User: The target is a helix-turn-helix domain protein from the Terrabacteria group. What is its binding site like?

Target: MIQNLGEKVKLLRKRRNLKQEDLANLLNLSRAQISNLEKGKRNFSLNQLEKICEFFNVEMSYFIMAETTDSCMDLIEKAKLLFESKKLTNIQKEDLFASIMKIYLDAKDNN

Starting minibinder: QSIVEAFLEALAQLPPDNDILLELGIALFIALVNAGDEEEGIRIVIRATRRVVERKKEEIRQRDISDEEKERKIARTEEIGKNFIEKIKELVAQ

Backbone model:
Amino acid sequence: MIQNLGEKVKLLRKRRNLKQEDLANLLNLSRAQISNLEKGKRNFSLNQLEKICEFFNVEMSYFIMAETTDSCMDLIEKAKLLFESKKLTNIQKEDLFASIMKIYLDAKDNN
Amino acid sequence: QSIVEAFLEALAQLPPDNDILLELGIALFIALVNAGDEEEGIRIVIRATRRVVERKKEEIRQRDISDEEKERKIARTEEIGKNFIEKIKELVAQ
């Protein structure tokens, strides 16, 4: 049994700014059924996961990946909102991206 | 507390998985393009990457390690930056 499937689907939905109702329409389910699936109270069928993969343009392996991928997806959503905001100057965007690259290079260096 | 500080705090909580950090960098580039600043977004990413690569190389040169190890780490740092820039260019070409 693959844990966190519902949470991974919820993250994909929120990343696209979709409501549970929108995903319910995609899968021909009620909003309540989507809520139960996202909370892990029920399991997705293979057909449902295939439809989700097609809609979100992700491979089935996305749902098999480790827990750290879920944390990365949360950070990606926060970063998307931050970079799409008009609150940052181009210099600030450059400095933020440089900070990410520094962390990435430091991680590679320690390997 | 500024939005920049909140973002940096979230970055500090990332696990040290290199592939996740690369995915984050690509996602942030896509977010810059989606904000309607494609040309400026490309310049921002390339400048930031080159700046960090050069600073990392200089830091490696000052370490108390062998010249052979310095050379290897510097070459790897350059390759990583080059590969990331090439990936960004591939995304733009699509």

Advisor: The site is mostly helical. Hydrophobic target residues such as L75, F97, I100 and Y104 lie alongside charged ones, including E94, K108 and D109. The binder meets them with four helices. Every structure and binding effect discussed here is predicted by computation, not measured.

User: What does the first trial, R76F in binder helix 4, do?

Advisor: It is predicted to leave binding about the same. Arginine hydrogen-bonds to the backbone of target K108 but sits near its positive charge. Phenylalanine replaces both interactions with packing on K108, perhaps an even trade. The start remains the working design, the best so far and the basis for the next swap.

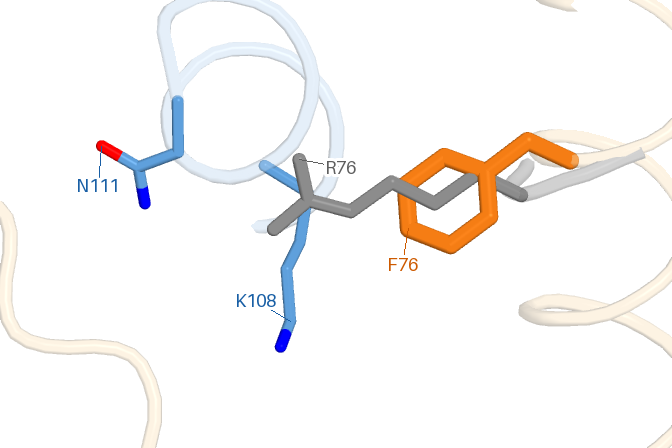
R76F beside target K108 and N111, with the old side chain gray, the new one orange and target residues blue. In every panel, a dashed line is a polar contact in that particular model; the text goes by what most predictions agree on, which may be fewer bonds.

User: And I30Y, in helix 2?

Advisor: It performs about equally in silico. Neither isoleucine nor tyrosine keeps a consistent contact with the target, so the swap is dropped.

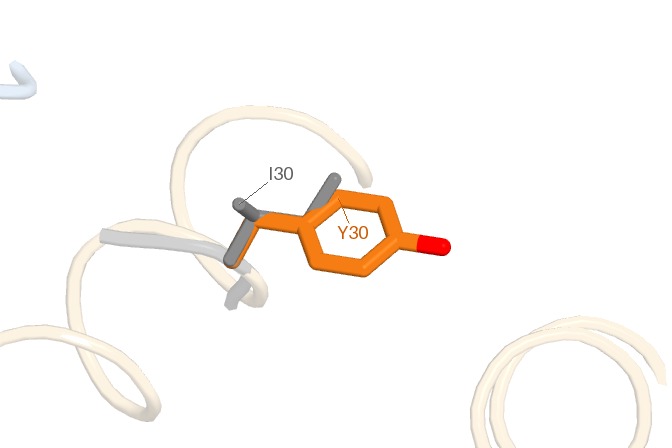
I30Y, with no target residue near enough to draw.

User: What about F7A in helix 1 with L21K in helix 2?

Advisor: That pair is less likely to bind, by the model. Binder F7 lay against target L75, A79, L82, L96 and I100, and binder L21 against target I103 and Y104. The variant cannot be placed reliably. Lost hydrophobic packing or a buried charge could be responsible, but neither swap is isolated.

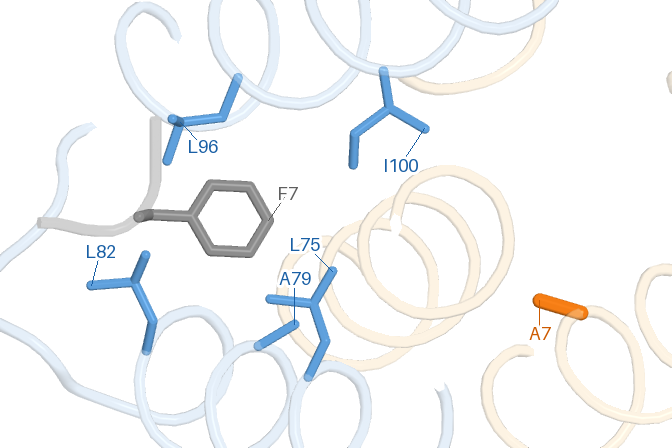
F7A overlaid on the earlier pose, among target L75, A79, L82, L96 and I100.

User: How do L8F and A10S fare in helix 1?

Advisor: Expected affinity hardly moves. Phenylalanine keeps leucine's contact with target L96 and also reaches S99 and I103, while binder position 10 only grazes target L75 either way. Neither swap is kept.

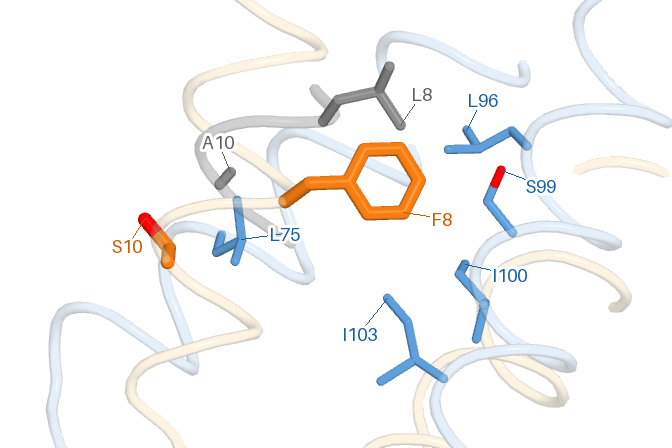
L8F and A10S near target L75, L96, S99 and I103.

User: P15N, in the loop after helix 1?

Advisor: The model finds it about as likely to bind. Neither residue steadily engages the target, and proline stays.

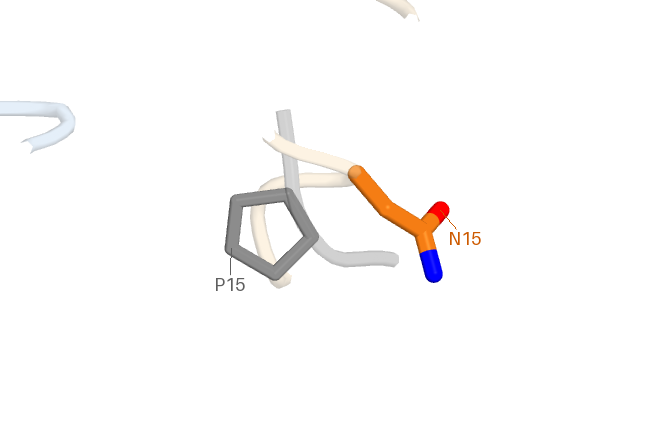
P15N, with the old binder overlaid on the new pose and no target residue in range.

User: What happens with I3L and F7H in helix 1?

Advisor: They roughly tie the working design in silico and are set aside. Binder position 3 loses target L82 and K87, and histidine retains only target L75 from phenylalanine's broad patch. The contacts don't explain why this costs so little.

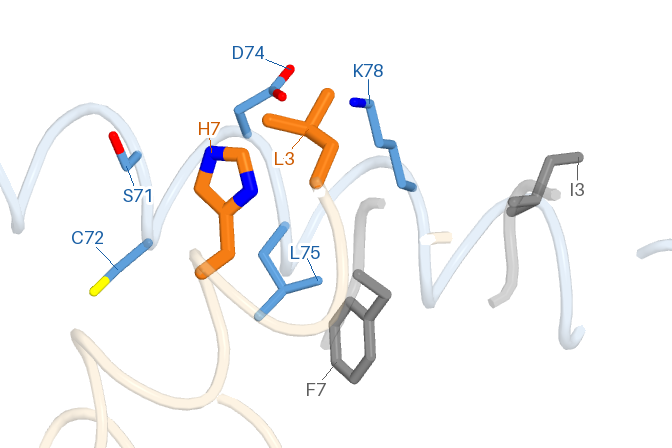
I3L and F7H near target D74, L75 and K78, with the old binder overlaid.

User: And G25L, in helix 2?

Advisor: This swap is predicted to strengthen binding. Glycine scarcely reached target F97 and I100, whereas leucine nestles against both, plus M101 and Y104. It probably fills a hydrophobic gap left by glycine's lack of a side chain. G25L joins the working design.

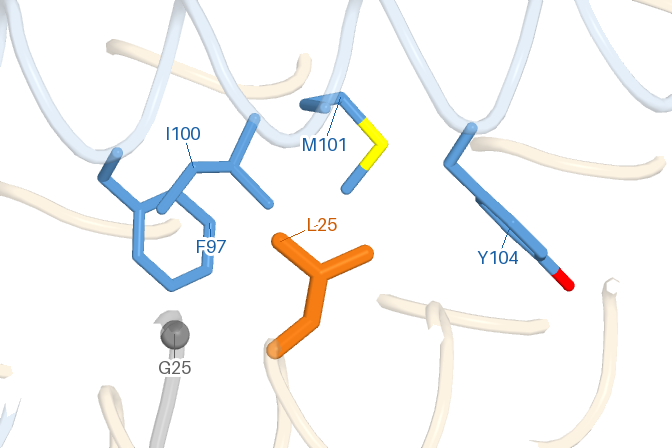
G25L among target F97, I100, M101 and Y104.

User: What does R76K do in helix 4?

Advisor: Predicted binding is essentially unchanged. In the working design, arginine sits near the like-charged target K108. Lysine hydrogen-bonds to that residue's backbone but is still positive. Arginine stays.

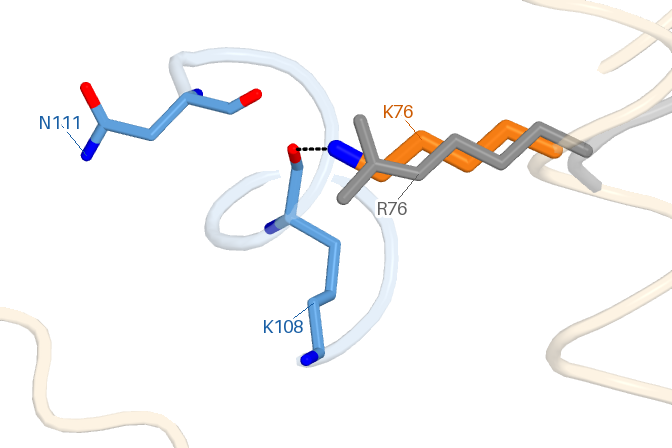
R76K beside target K108 and N111.

User: How about L11K in helix 1 with N18P at the start of helix 2?

Advisor: Together they are expected to enhance affinity greatly, and both are carried forward. Lysine keeps leucine's contacts with target L75, I100 and I103 and adds S99, plausibly using its long hydrocarbon stem. Where asparagine touched only target K108, proline also meets Y104 and A107, and its rigidity often suits a helix's first turn. The pose shifts too, and neither swap can take sole credit.

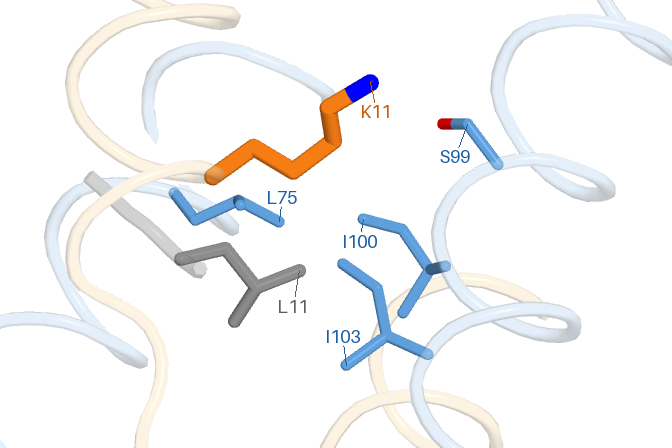
L11K near target L75, S99, I100 and I103, with the old binder overlaid.

User: And L32I in helix 2 with K56L in helix 3?

Advisor: The pair underperforms in silico. Binder K56 formed salt bridges with target D106 and D109, which leucine gives up for contact with target L105. Binder position 32 keeps target F83 and trades K93 for F97. The lost charge pairing is a likely cause, though L32I may contribute.

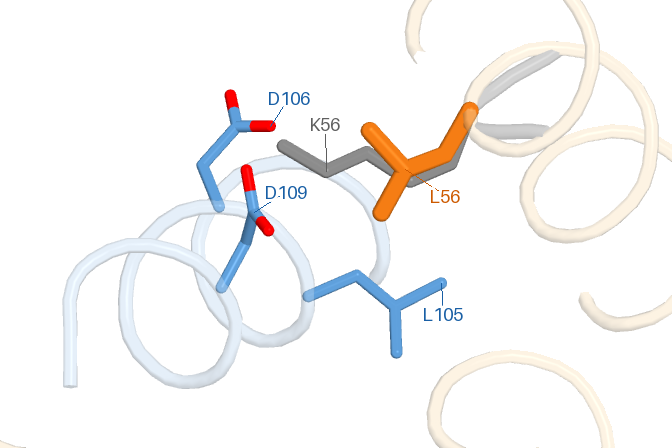
K56L near target L105, D106 and D109, with the old binder overlaid.

User: What about L24I, in helix 2?

Advisor: No clear change in affinity is expected. Leucine touches target C72, L75, I76 and I100, and isoleucine only C72, so the contacts don't account for the tie. Leucine stays.

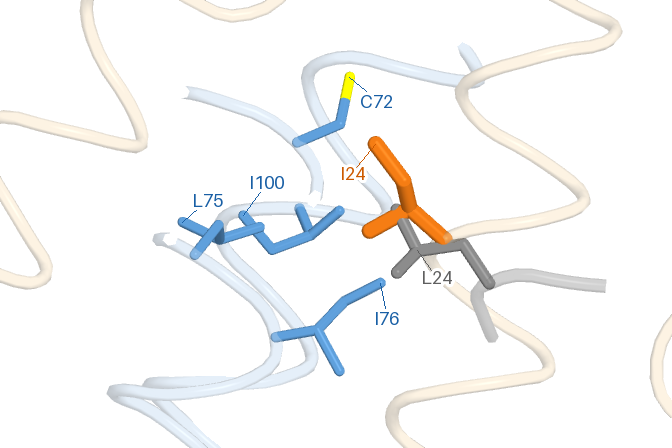
L24I beside target C72, L75, I76 and I100.

User: D17L, in the loop before helix 2?

Advisor: It is predicted to weaken binding sharply. Aspartate formed a salt bridge with target R15, while leucine finds no lasting partner. The pose shifts, and binder helix 1 loses contacts with target K78, L81 and L82. A hydrophobic residue may unsettle this loop and the way it positions the helices.

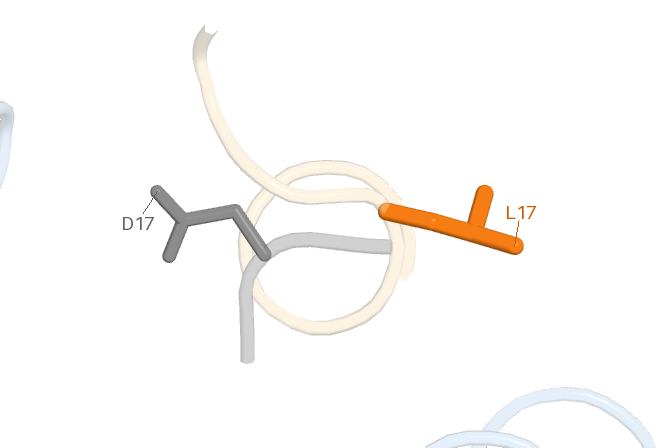
D17L, with the old binder overlaid and no target residue in range.

User: How does P18W fare at the start of helix 2?

Advisor: By the model, it is less likely to bind. Tryptophan keeps target Y104 and K108 but loses A107. The compact proline ring may fit this helix end better.

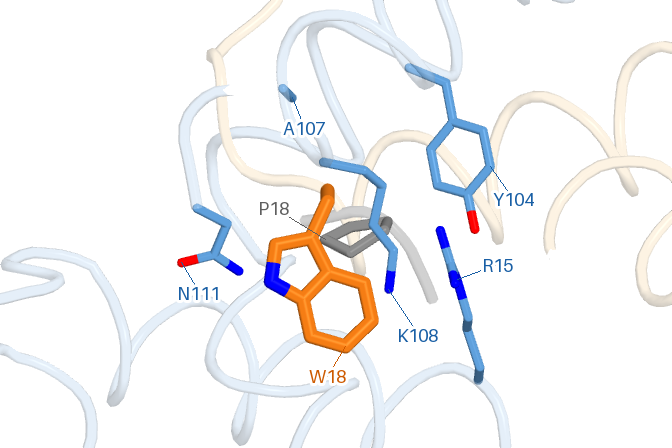
P18W near target R15, Y104, A107 and K108.

User: And D17S in the loop with I80T in helix 4?

Advisor: This trial about matches the working design in silico, so neither swap is kept. Threonine holds target Y104 and L105 but loses K108. Serine gives up the bridge to target R15, suggesting that D17L's result reflects more than that lost bridge.

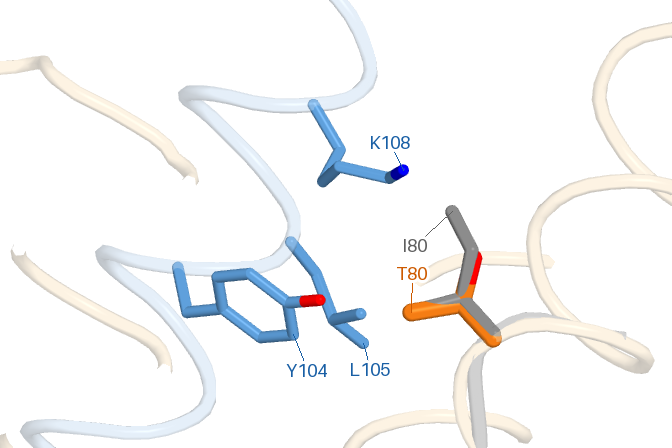
I80T near target Y104, L105 and K108, with the old binder overlaid.

User: What about L21G in helix 2 with A48E in helix 3?

Advisor: They are expected to reduce affinity greatly, and the pose shifts. Leucine rested on target I103 and Y104, but glycine merely brushes I100 and Y104. Alanine fitted against target E94, F97 and A98, whereas glutamate keeps F97 and brings a negative charge near E94. Lost packing and repulsion could both contribute.

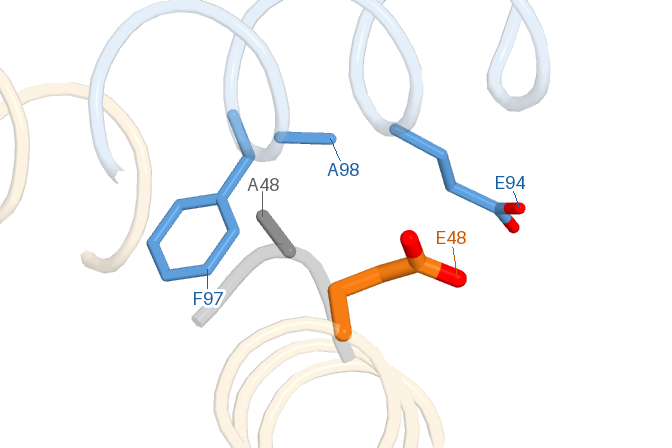
A48E beside target E94, F97 and A98.

User: And I44M, in helix 3?

Advisor: It outperforms the working design in silico and is kept. Both side chains touch target N90, K93 and E94, so local contacts don't explain the gain. Elsewhere, binder E23 gains target M65 and A66 while binder E40 loses target N90, so flexible methionine may let the interface settle differently.

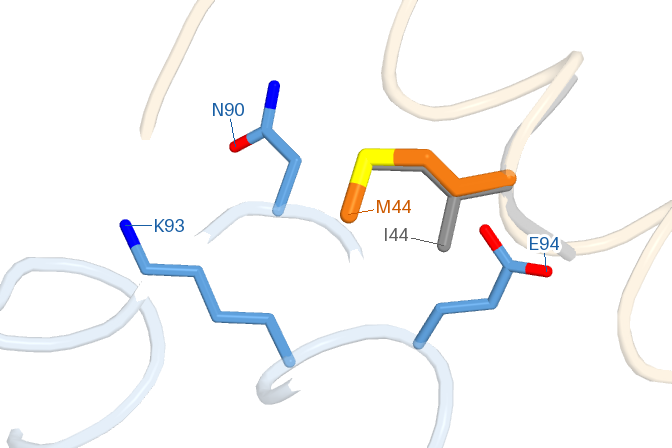
I44M near target N90, K93 and E94, with the old binder overlaid.

User: Which design is best overall?

Advisor: The one carrying L11K, N18P, G25L and I44M. It far outperforms the start in silico, and its interface is predicted with confidence.

Final design: QSIVEAFLEAKAQLPPDPDILLELLIALFIALVNAGDEEEGIRMVIRATRRVVERKKEEIRQRDISDEEKERKIARTEEIGKNFIEKIKELVAQ

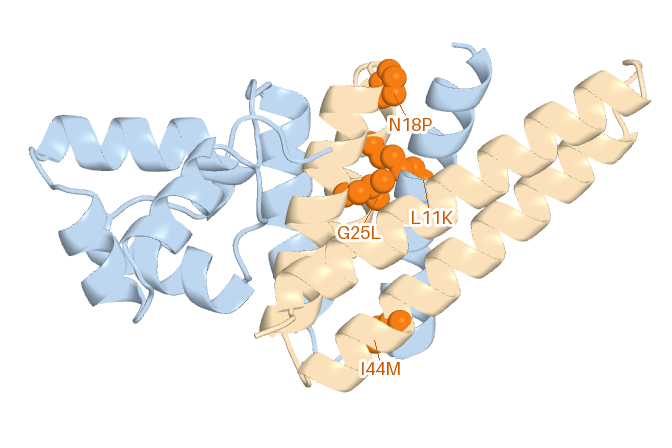
The final complex, target pale blue and binder pale orange, with changed side chains as orange spheres.

User: So what does this target want from a binder?

Advisor: The predictions favor a filled hydrophobic center, with binder L21, L25 and L28 covering the target patch around F97, I100 and Y104. They favor methionine at binder position 44, and lysine at 11 together with proline at 18. Positive side chains suit the acidic edge: binder R47 and R51 pair with target E94, and binder K56 with target D106 and D109.

They disfavor leucine at binder loop position 17, where small polar residues are tolerated, and bulky tryptophan at 18. Less certainly, since these swaps came in pairs, they argue against lysine or glycine at binder position 21, an acid replacing the small A48, and losing the charge at 56. The swaps tried at binder positions 15, 24, 30 and 76 make little predicted difference.